Biochemist: The target is a DUF3820 family protein: MSAIGKQTTDNGQPSMDQQKQLIKLAHTKMPFGKYEGRYLIDLPEYYVVWYHNKGFPKGELGQQLQLIYELKLNGLEHLIRTIKIKFPKP

The starting antibody Fv, numbered sequentially along each chain, is: VH: EVQLVQSGAEVKKPGSSVKVSCKASGYTFTKIRISWVRQAPGQGLEWMGEIRTERDDTYYAQKFQGRVTITADESTSTAYMELSSLRSEDTAVYYCARGEKEDYSALLYWGQGTLVTVSS VL: NFMLTQPHSVSESPGKTVTISCTRSSGDIGIEYFQWYQQRPGSAPTTVIYRDDKRPSGVPDRFSGSIDSSSNSASLTISGLKTEDEADYYCQSFDPITISLVFGGGTKLTVL

Predicted starting complex, target first:
């Protein structure tokens, strides 16, 4: 919520930049490991918690995994699932 | 049948570079990963890095960062591993290995190995 | 970031069962899959177990893999030992922090 909340407009809606970030997140798949190929939002909670406790990888994937952790922690997974439906990949 | 055929043995001097090739046959070379694993005489297996051909993503073990370059040529179905600034402790058999589709952590197919000897 | 520890050697008689352990030094054993490779002298490795407990085509069902969360270890079990099973065996897993494959040190199996 912290990272998402910092980029919202005055009326609480995500900025265009944050909306693009969330759309990209909704279509991003895990690039390696046990759950490679699974959408990041569909990663099991214990796996994302493990990253949180050990540290997220550097770069965009790490930022995305941290956002997934925050969304799951705050019960906001449905936001990403709705975005995936509303903004399908071409 | 999936096969990985590597280039022949090499003898190199310290400070030089070696480039080992790994030609894949019996499958489409796209959307796969090729890892490089070495084994010094009498020692265990050591992962060096991998390339994923779909996006040309490369990953290197920290120990080899800066000395190893892994590339691939999809038109010839060949992966390459180049190791620079060779030392005597780089004497080893170098293997290429590949996972099967959707088996992302496993190395299911192995090349025959390439002996690289580093001596003066 | 973590190590995989195997016994240096094990031995057992033909027809018997042997278990080779692979202990993860830190972190939960279940976070990533384990693989097992067989390497006969002078030969390239071949895969005998992947994804903890699955056998590639052509590997006899007397080879089995398992995970034990209480000991934080993976195991390769070979029943009905044959002299042809004499080889070095390596476990392997994935480190999602360093994005790298991690091998155990290897176990020499002697079939007496």
């Amino acid at each position: 919520m912290s990272a998402i909340g910092k980029q919202t407009t005055d009326n609480g809606q995500p900025s265009m930049d944050q909306q693009k970030q969330l759309i990209k997140l909704a279509h991003t798949k895990m690039p390696f490991g046990k759950y490679e190929g699974r959408y990041l939002i569909d990663l099991p909670e214990y796996y994302v918690v493990w990253y949180h406790n050990k540290g997220f990888p550097k770069g965009e994937l790490g930022q995305q995994l941290q956002l997934i952790y925050e969304l799951k922690l705050n019960g906001l997974e449905h936001l990403i699932r709705t975005i995936k439906i509303k903004f399908p990949k071409p | 049948e999936v096969q990985l055929v590597q280039s022949g043995a090499e003898v190199k001097k310290p400070g030089s570079s070696v480039k080992v090739s790994c030609k894949a046959s019996g499958y489409t070379f796209t959307k796969i990963r090729i890892s490089w694993v070495r084994q010094a005489p009498g020692q265990g297996l050591e992962w060096m890095g991998e390339i994923r051909t779909e996006r040309d993503d490369t990953y290197y073990a920290q120990k080899f960062q800066g000395r190893v370059t892994i590339t691939a040529d999809e038109s010839t179905s060949t992966a390459y591993m180049e190791l620079s600034s060779l030392r005597s402790e780089d004497t080893a058999v170098y293997y290429c290995a590949r996972g099967e589709k959707e088996d992302y952590s496993a190395l299911l197919y192995w090349g025959q190995g390439t002996l690289v000897t580093v001596s003066s | 970031n973590f190590m995989l520890t195997q016994p240096h050697s094990v031995s057992e008689s033909p027809g018997k069962t042997v278990t080779i352990s692979c202990t993860r030094s830190s972190g939960d054993i279940g976070i990533e899959y384990f693989q097992w490779y067989q390497q006969r002298p002078g030969s390239a490795p071949t895969t005998v177990i992947y994804r903890d407990d699955k056998r590639p085509s052509g590997v006899p069902d007397r080879f089995s893999g398992s995970i034990d969360s209480s000991s934080n270890s993976a195991s390769l079990t070979i029943s009905g030992l044959k002299t042809e099973d004499e080889a070095d065996y390596y476990c392997q897993s994935f480190d999602p922090i360093t994005i790298s494959l991690v091998f155990g040190g290897g176990t020499k199996l002697t079939v007496l």

Structural biologist: All structures and outcomes here come from comparing computed predictions, not from measurement.

Biochemist: What does heavy-chain Tyr104His + light-chain Tyr33Gly do?

Structural biologist: It comes out far behind the starting design in the prediction. Originally, Tyr104 in CDR-H3 rests against target Glu36, and Tyr33 in CDR-L1 against target Lys34. The mutant cannot be placed reliably. Losing those rings may remove support, but the two effects cannot be separated.

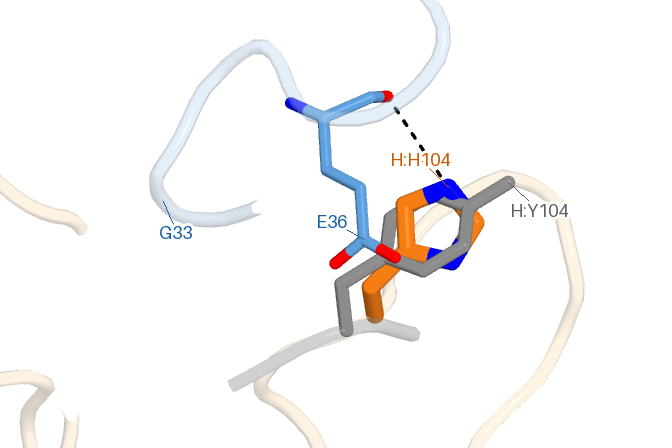
Heavy-chain Tyr104His near target Gly33 and Glu36, with the old side chain gray, the new one orange and target residues blue. Dashes in these pictures mark polar contacts in a single prediction; the text follows the consensus of the predictions, so the two can differ.

Biochemist: And heavy-chain Arg33His + Ser105His?

Structural biologist: Predicted binding is about unchanged, so the starting design remains the current lead. Position 33 in CDR-H1 loses its salt bridge to target Glu36, while His105 in CDR-H3 gains packing and a hydrogen bond to the backbone of target Gly33. The loss and gain may cancel.

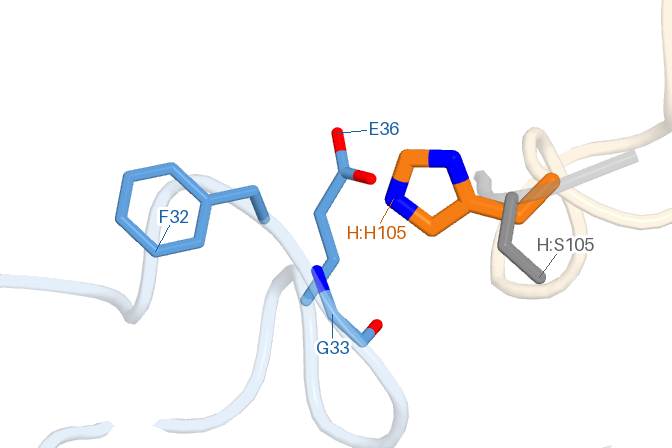
Heavy-chain Ser105His beside target Phe32, Gly33 and Glu36.

Biochemist: What about light-chain Glu32Phe + Phe94Trp?

Structural biologist: This mutant is far less likely to bind, by the model. Glu32 in CDR-L1 lies against target Gly33 and Lys34, hydrogen bonding to the Lys34 backbone and to Tyr47. Phe94 in CDR-L3 covers target Phe32 and Gly33. No dependable arrangement emerges afterward. A phenylalanine side chain cannot make glutamate's hydrogen bonds, and tryptophan may be too bulky.

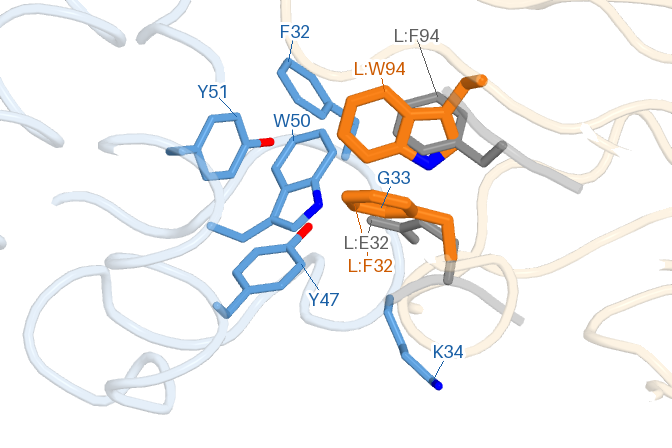
Light-chain Glu32Phe + Phe94Trp among target Phe32, Gly33, Lys34 and Tyr47.

Biochemist: How does heavy-chain Tyr59Glu with light-chain Gly30Thr + Glu32Thr + Tyr33Trp fare?

Structural biologist: It is a poorer predicted binder. In the current lead, Tyr59 in CDR-H2 only grazes target Phe32, but all three light-chain residues engage target Lys34, Gly30 through a backbone hydrogen bond. The new contacts are uncertain, though disturbing that CDR-L1 cluster is a plausible cause.

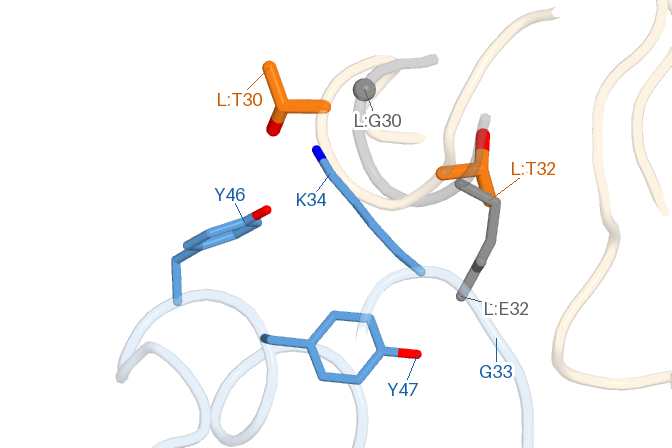
Light-chain Gly30Thr + Glu32Thr near target Gly33, Lys34, Tyr46 and Tyr47.

Biochemist: Take heavy-chain Arg33Lys + Arg52Lys + Tyr104Arg with light-chain Ile97Leu.

Structural biologist: That comes out about level in the prediction and is not kept. Heavy-chain Lys33 drops the salt bridge to target Glu36, but Arg104 forms one. Lys52 in CDR-H2 preserves both its own bridge to Glu36 and a hydrogen bond to the target's Pro31 backbone. In CDR-L3, Leu97 stays on target Trp50 and trades Tyr51 for Lys54.

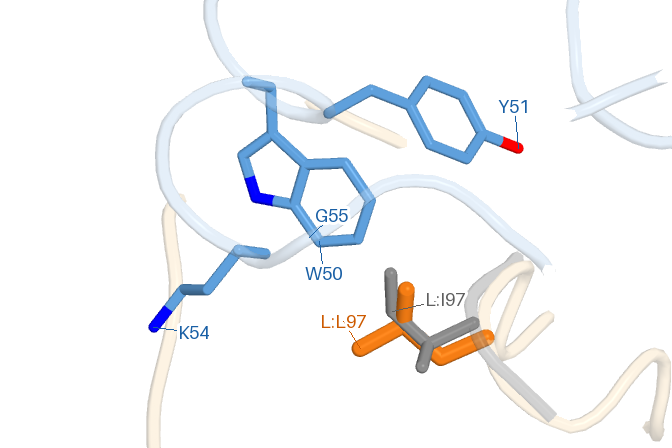
Light-chain Ile97Leu beside target Trp50, Tyr51 and Lys54.

Biochemist: And heavy-chain Tyr104Arg + light-chain Ile97Phe?

Structural biologist: Predicted binding is stronger, and this becomes the current lead. Arg104 keeps tyrosine's packing against target Glu36 and adds a salt bridge. Phe97 meets target Trp50 and Lys54, where isoleucine meets Trp50 and Tyr51. A broad ring may suit the tryptophan and lysine's hydrocarbon stem, but either edit could supply the gain.

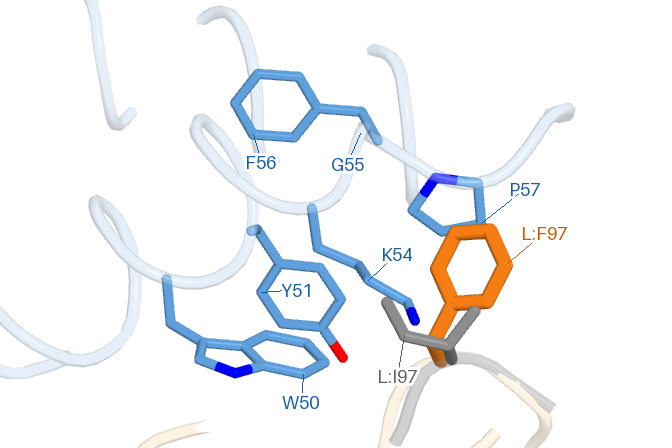
Light-chain Ile97Phe near target Trp50, Tyr51, Lys54 and Pro57.

Biochemist: What happens with light-chain Asp95Ile + Phe97Met?

Structural biologist: It falls far behind the current lead in the prediction. Position 95 in CDR-L3 loses its faint contact with target Trp50. Met97 also leaves Trp50, merely brushing Lys54 and Gly55, and light-chain Pro96 loses its backbone hydrogen bond to target Tyr51. The loop seems to loosen from the target helix.

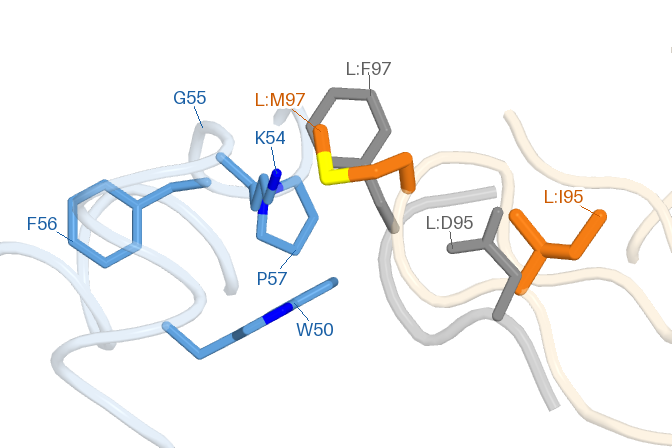
Light-chain Asp95Ile + Phe97Met beside target Trp50, Lys54 and Gly55.

Biochemist: What about light-chain Tyr33Phe alone?

Structural biologist: Predicted binding is weaker. Both rings lie against target Lys34, so the contacts do not explain it. Only the hydroxyl is removed, which suggests that it contributes somehow.

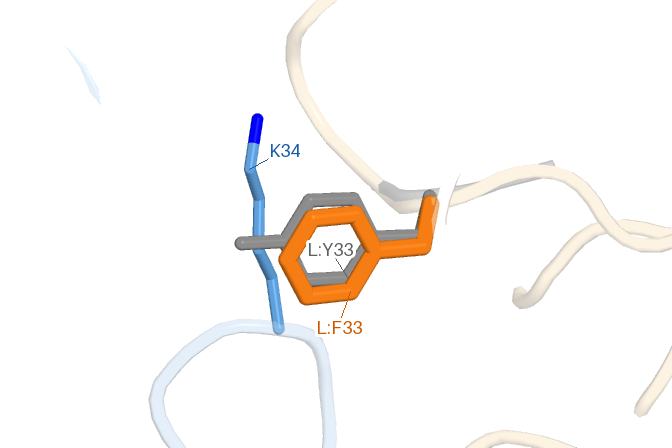
Light-chain Tyr33Phe next to target Lys34.

Biochemist: And light-chain Ile99Val?

Structural biologist: It is a better predicted binder and becomes the current lead. Either side chain at this CDR-L3 position touches target Phe32, but heavy-chain Tyr59 now settles against that ring too. Trimming one carbon may let the neighbors fit more closely.

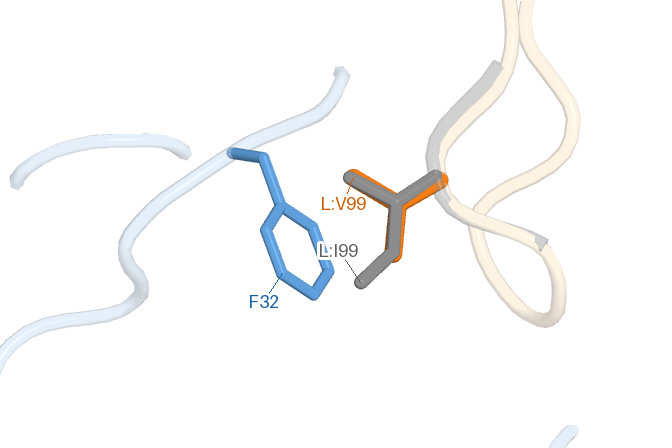
Light-chain Ile99Val next to target Phe32.

Biochemist: How about heavy-chain Tyr59Val + light-chain Glu32Leu?

Structural biologist: By the model, it is much less likely to bind, and its placement is unreliable. Valine removes the ring resting on target Phe32, and leucine cannot reproduce glutamate's hydrogen bonds to target Lys34 and Tyr47. Either loss could matter.

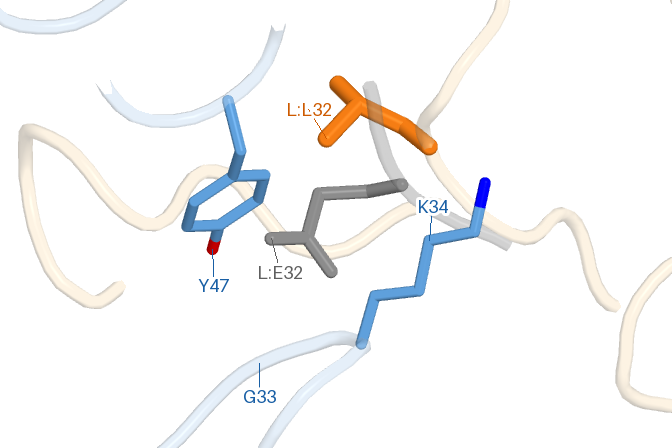
Light-chain Glu32Leu, overlaid on the earlier design's pose, with target Gly33, Lys34 and Tyr47.

Biochemist: What does heavy-chain Ser105Thr do?

Structural biologist: The prediction hardly moves, so the current lead stands. Serine has no consistent target contact, whereas threonine, with its extra methyl, reaches target Gly33. That small contact apparently adds little alone.

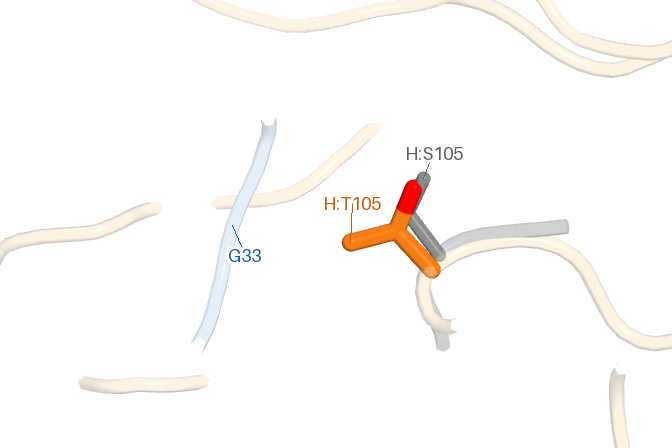
Heavy-chain Ser105Thr beside target Gly33.

Biochemist: And heavy-chain Arg104Tyr + Ser105Thr with light-chain Gly30Tyr + Leu101Phe?

Structural biologist: This mutant comes out ahead in the prediction, and all four edits carry forward. Light-chain Tyr30 keeps the backbone hydrogen bond to target Lys34 and adds packing against target Tyr46. Heavy-chain Thr105 again meets target Gly33, while the restored Tyr104 only skims Glu36, where arginine packs. Light-chain position 101 in CDR-L3 has no steady target contact either way, and heavy-chain Tyr59 eases off target Phe32. The new aromatic contact is a plausible source of the gain, but it is not isolated.

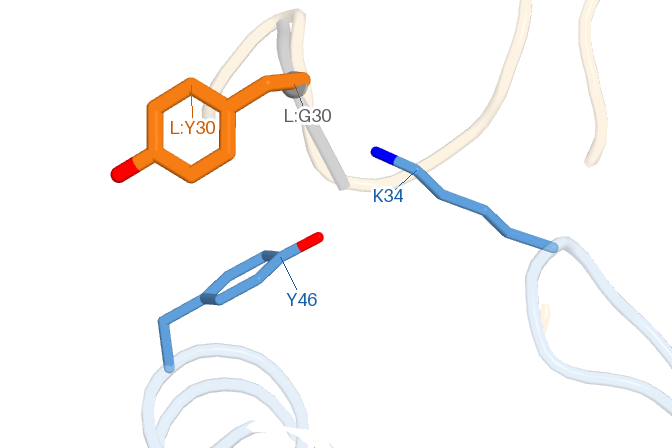
Light-chain Gly30Tyr near target Lys34 and Tyr46.

Biochemist: What about heavy-chain Tyr59Arg + light-chain Ile31Arg?

Structural biologist: Predicted binding is far weaker. Position 59 loses its marginal touch on target Phe32. Ile31 in CDR-L1 sits against target Tyr46 and Trp50, whereas arginine retains only Trp50. Light-chain Pro96 also loses target Tyr47 and its hydrogen bond to Tyr51, and Phe97 loses target Pro57. A charge may fit poorly in this aromatic patch.

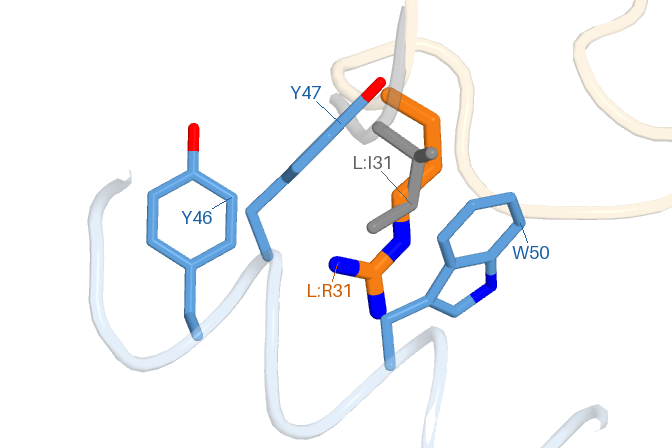
Light-chain Ile31Arg among target Tyr46, Tyr47 and Trp50.

Biochemist: And heavy-chain Arg33Ser + Arg55Asp + Tyr104Pro + Thr105Gln?

Structural biologist: It is a much poorer predicted binder. Ser33 gives up the salt bridge to target Glu36, and Asp55 in CDR-H2 loses arginine's contact with target Pro31. Pro104 does pack against Glu36, and Gln105 stays on target Gly33, but light-chain Pro96 and Phe97 suffer the same losses as in the previous mutant. Removing positive charge near Glu36 may hurt, and proline may reshape CDR-H3.

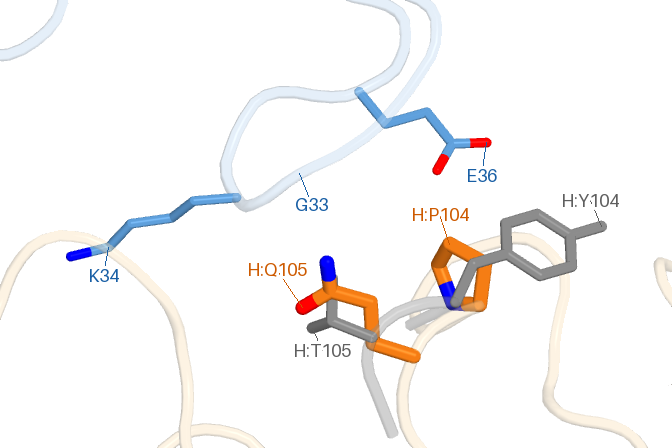
Heavy-chain Tyr104Pro + Thr105Gln beside target Gly33, Lys34 and Glu36.

Biochemist: How does light-chain Phe97Leu fare?

Structural biologist: It roughly ties with the current lead in the prediction and is not kept. Leucine holds target Trp50 and Lys54 and exchanges Pro57 for Tyr51, so a ring seems optional here. Light-chain Pro96 again loses target Tyr47 and the Tyr51 hydrogen bond, suggesting that those losses alone do not explain the earlier large drops.

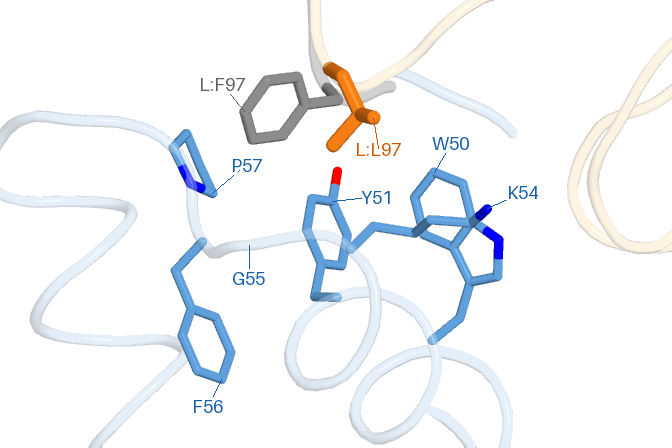
Light-chain Phe97Leu near target Trp50, Tyr51, Lys54 and Pro57.

Biochemist: Which design is best overall?

Structural biologist: The one carrying heavy-chain Ser105Thr and light-chain Gly30Tyr + Ile97Phe + Ile99Val + Leu101Phe. It comes out far ahead of the start in the prediction, with a confidently modelled interface. Its sequence is: VH: EVQLVQSGAEVKKPGSSVKVSCKASGYTFTKIRISWVRQAPGQGLEWMGEIRTERDDTYYAQKFQGRVTITADESTSTAYMELSSLRSEDTAVYYCARGEKEDYTALLYWGQGTLVTVSS VL: NFMLTQPHSVSESPGKTVTISCTRSSGDIYIEYFQWYQQRPGSAPTTVIYRDDKRPSGVPDRFSGSIDSSSNSASLTISGLKTEDEADYYCQSFDPFTVSFVFGGGTKLTVL

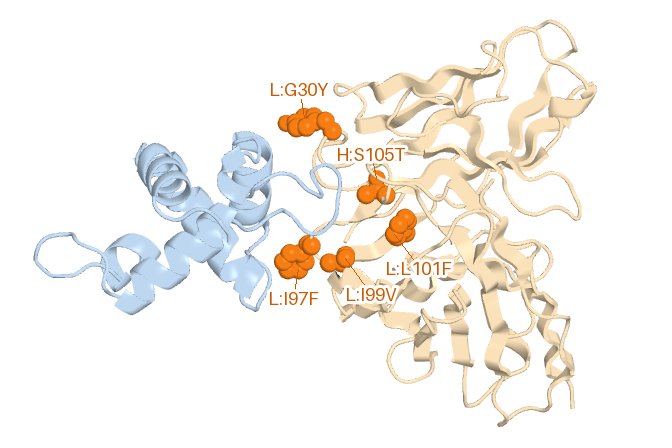
The whole final complex, with the target pale blue, the binder pale orange and side chains that differ from the start as orange spheres.

Biochemist: So what does this target want from a binder?

Structural biologist: Along the target loop from Pro31 to Glu36, the predictions favor polar partners backed by packing. Heavy-chain Arg33 and Arg52 offer positive charge to Glu36, though another arrangement of basic residues does about as well. Light-chain Glu32 hydrogen bonds to the target's Lys34 backbone and Tyr47, and light-chain position 33 prefers tyrosine to phenylalanine. Light-chain Phe94 and Val99 cover target Phe32, with valine favored over isoleucine.

On the helical patch around target Tyr46, Tyr47 and Trp50, they favor aromatic or hydrophobic light-chain residues: Tyr30, Ile31, Pro96, and phenylalanine or leucine at 97.

They disfavor mutants that replace light-chain Glu32, put arginine at light-chain 31, pull CDR-L3 away from target Trp50, or strip several positive charges from the heavy-chain loops. Those warnings come from combined edits, so each position's share remains uncertain.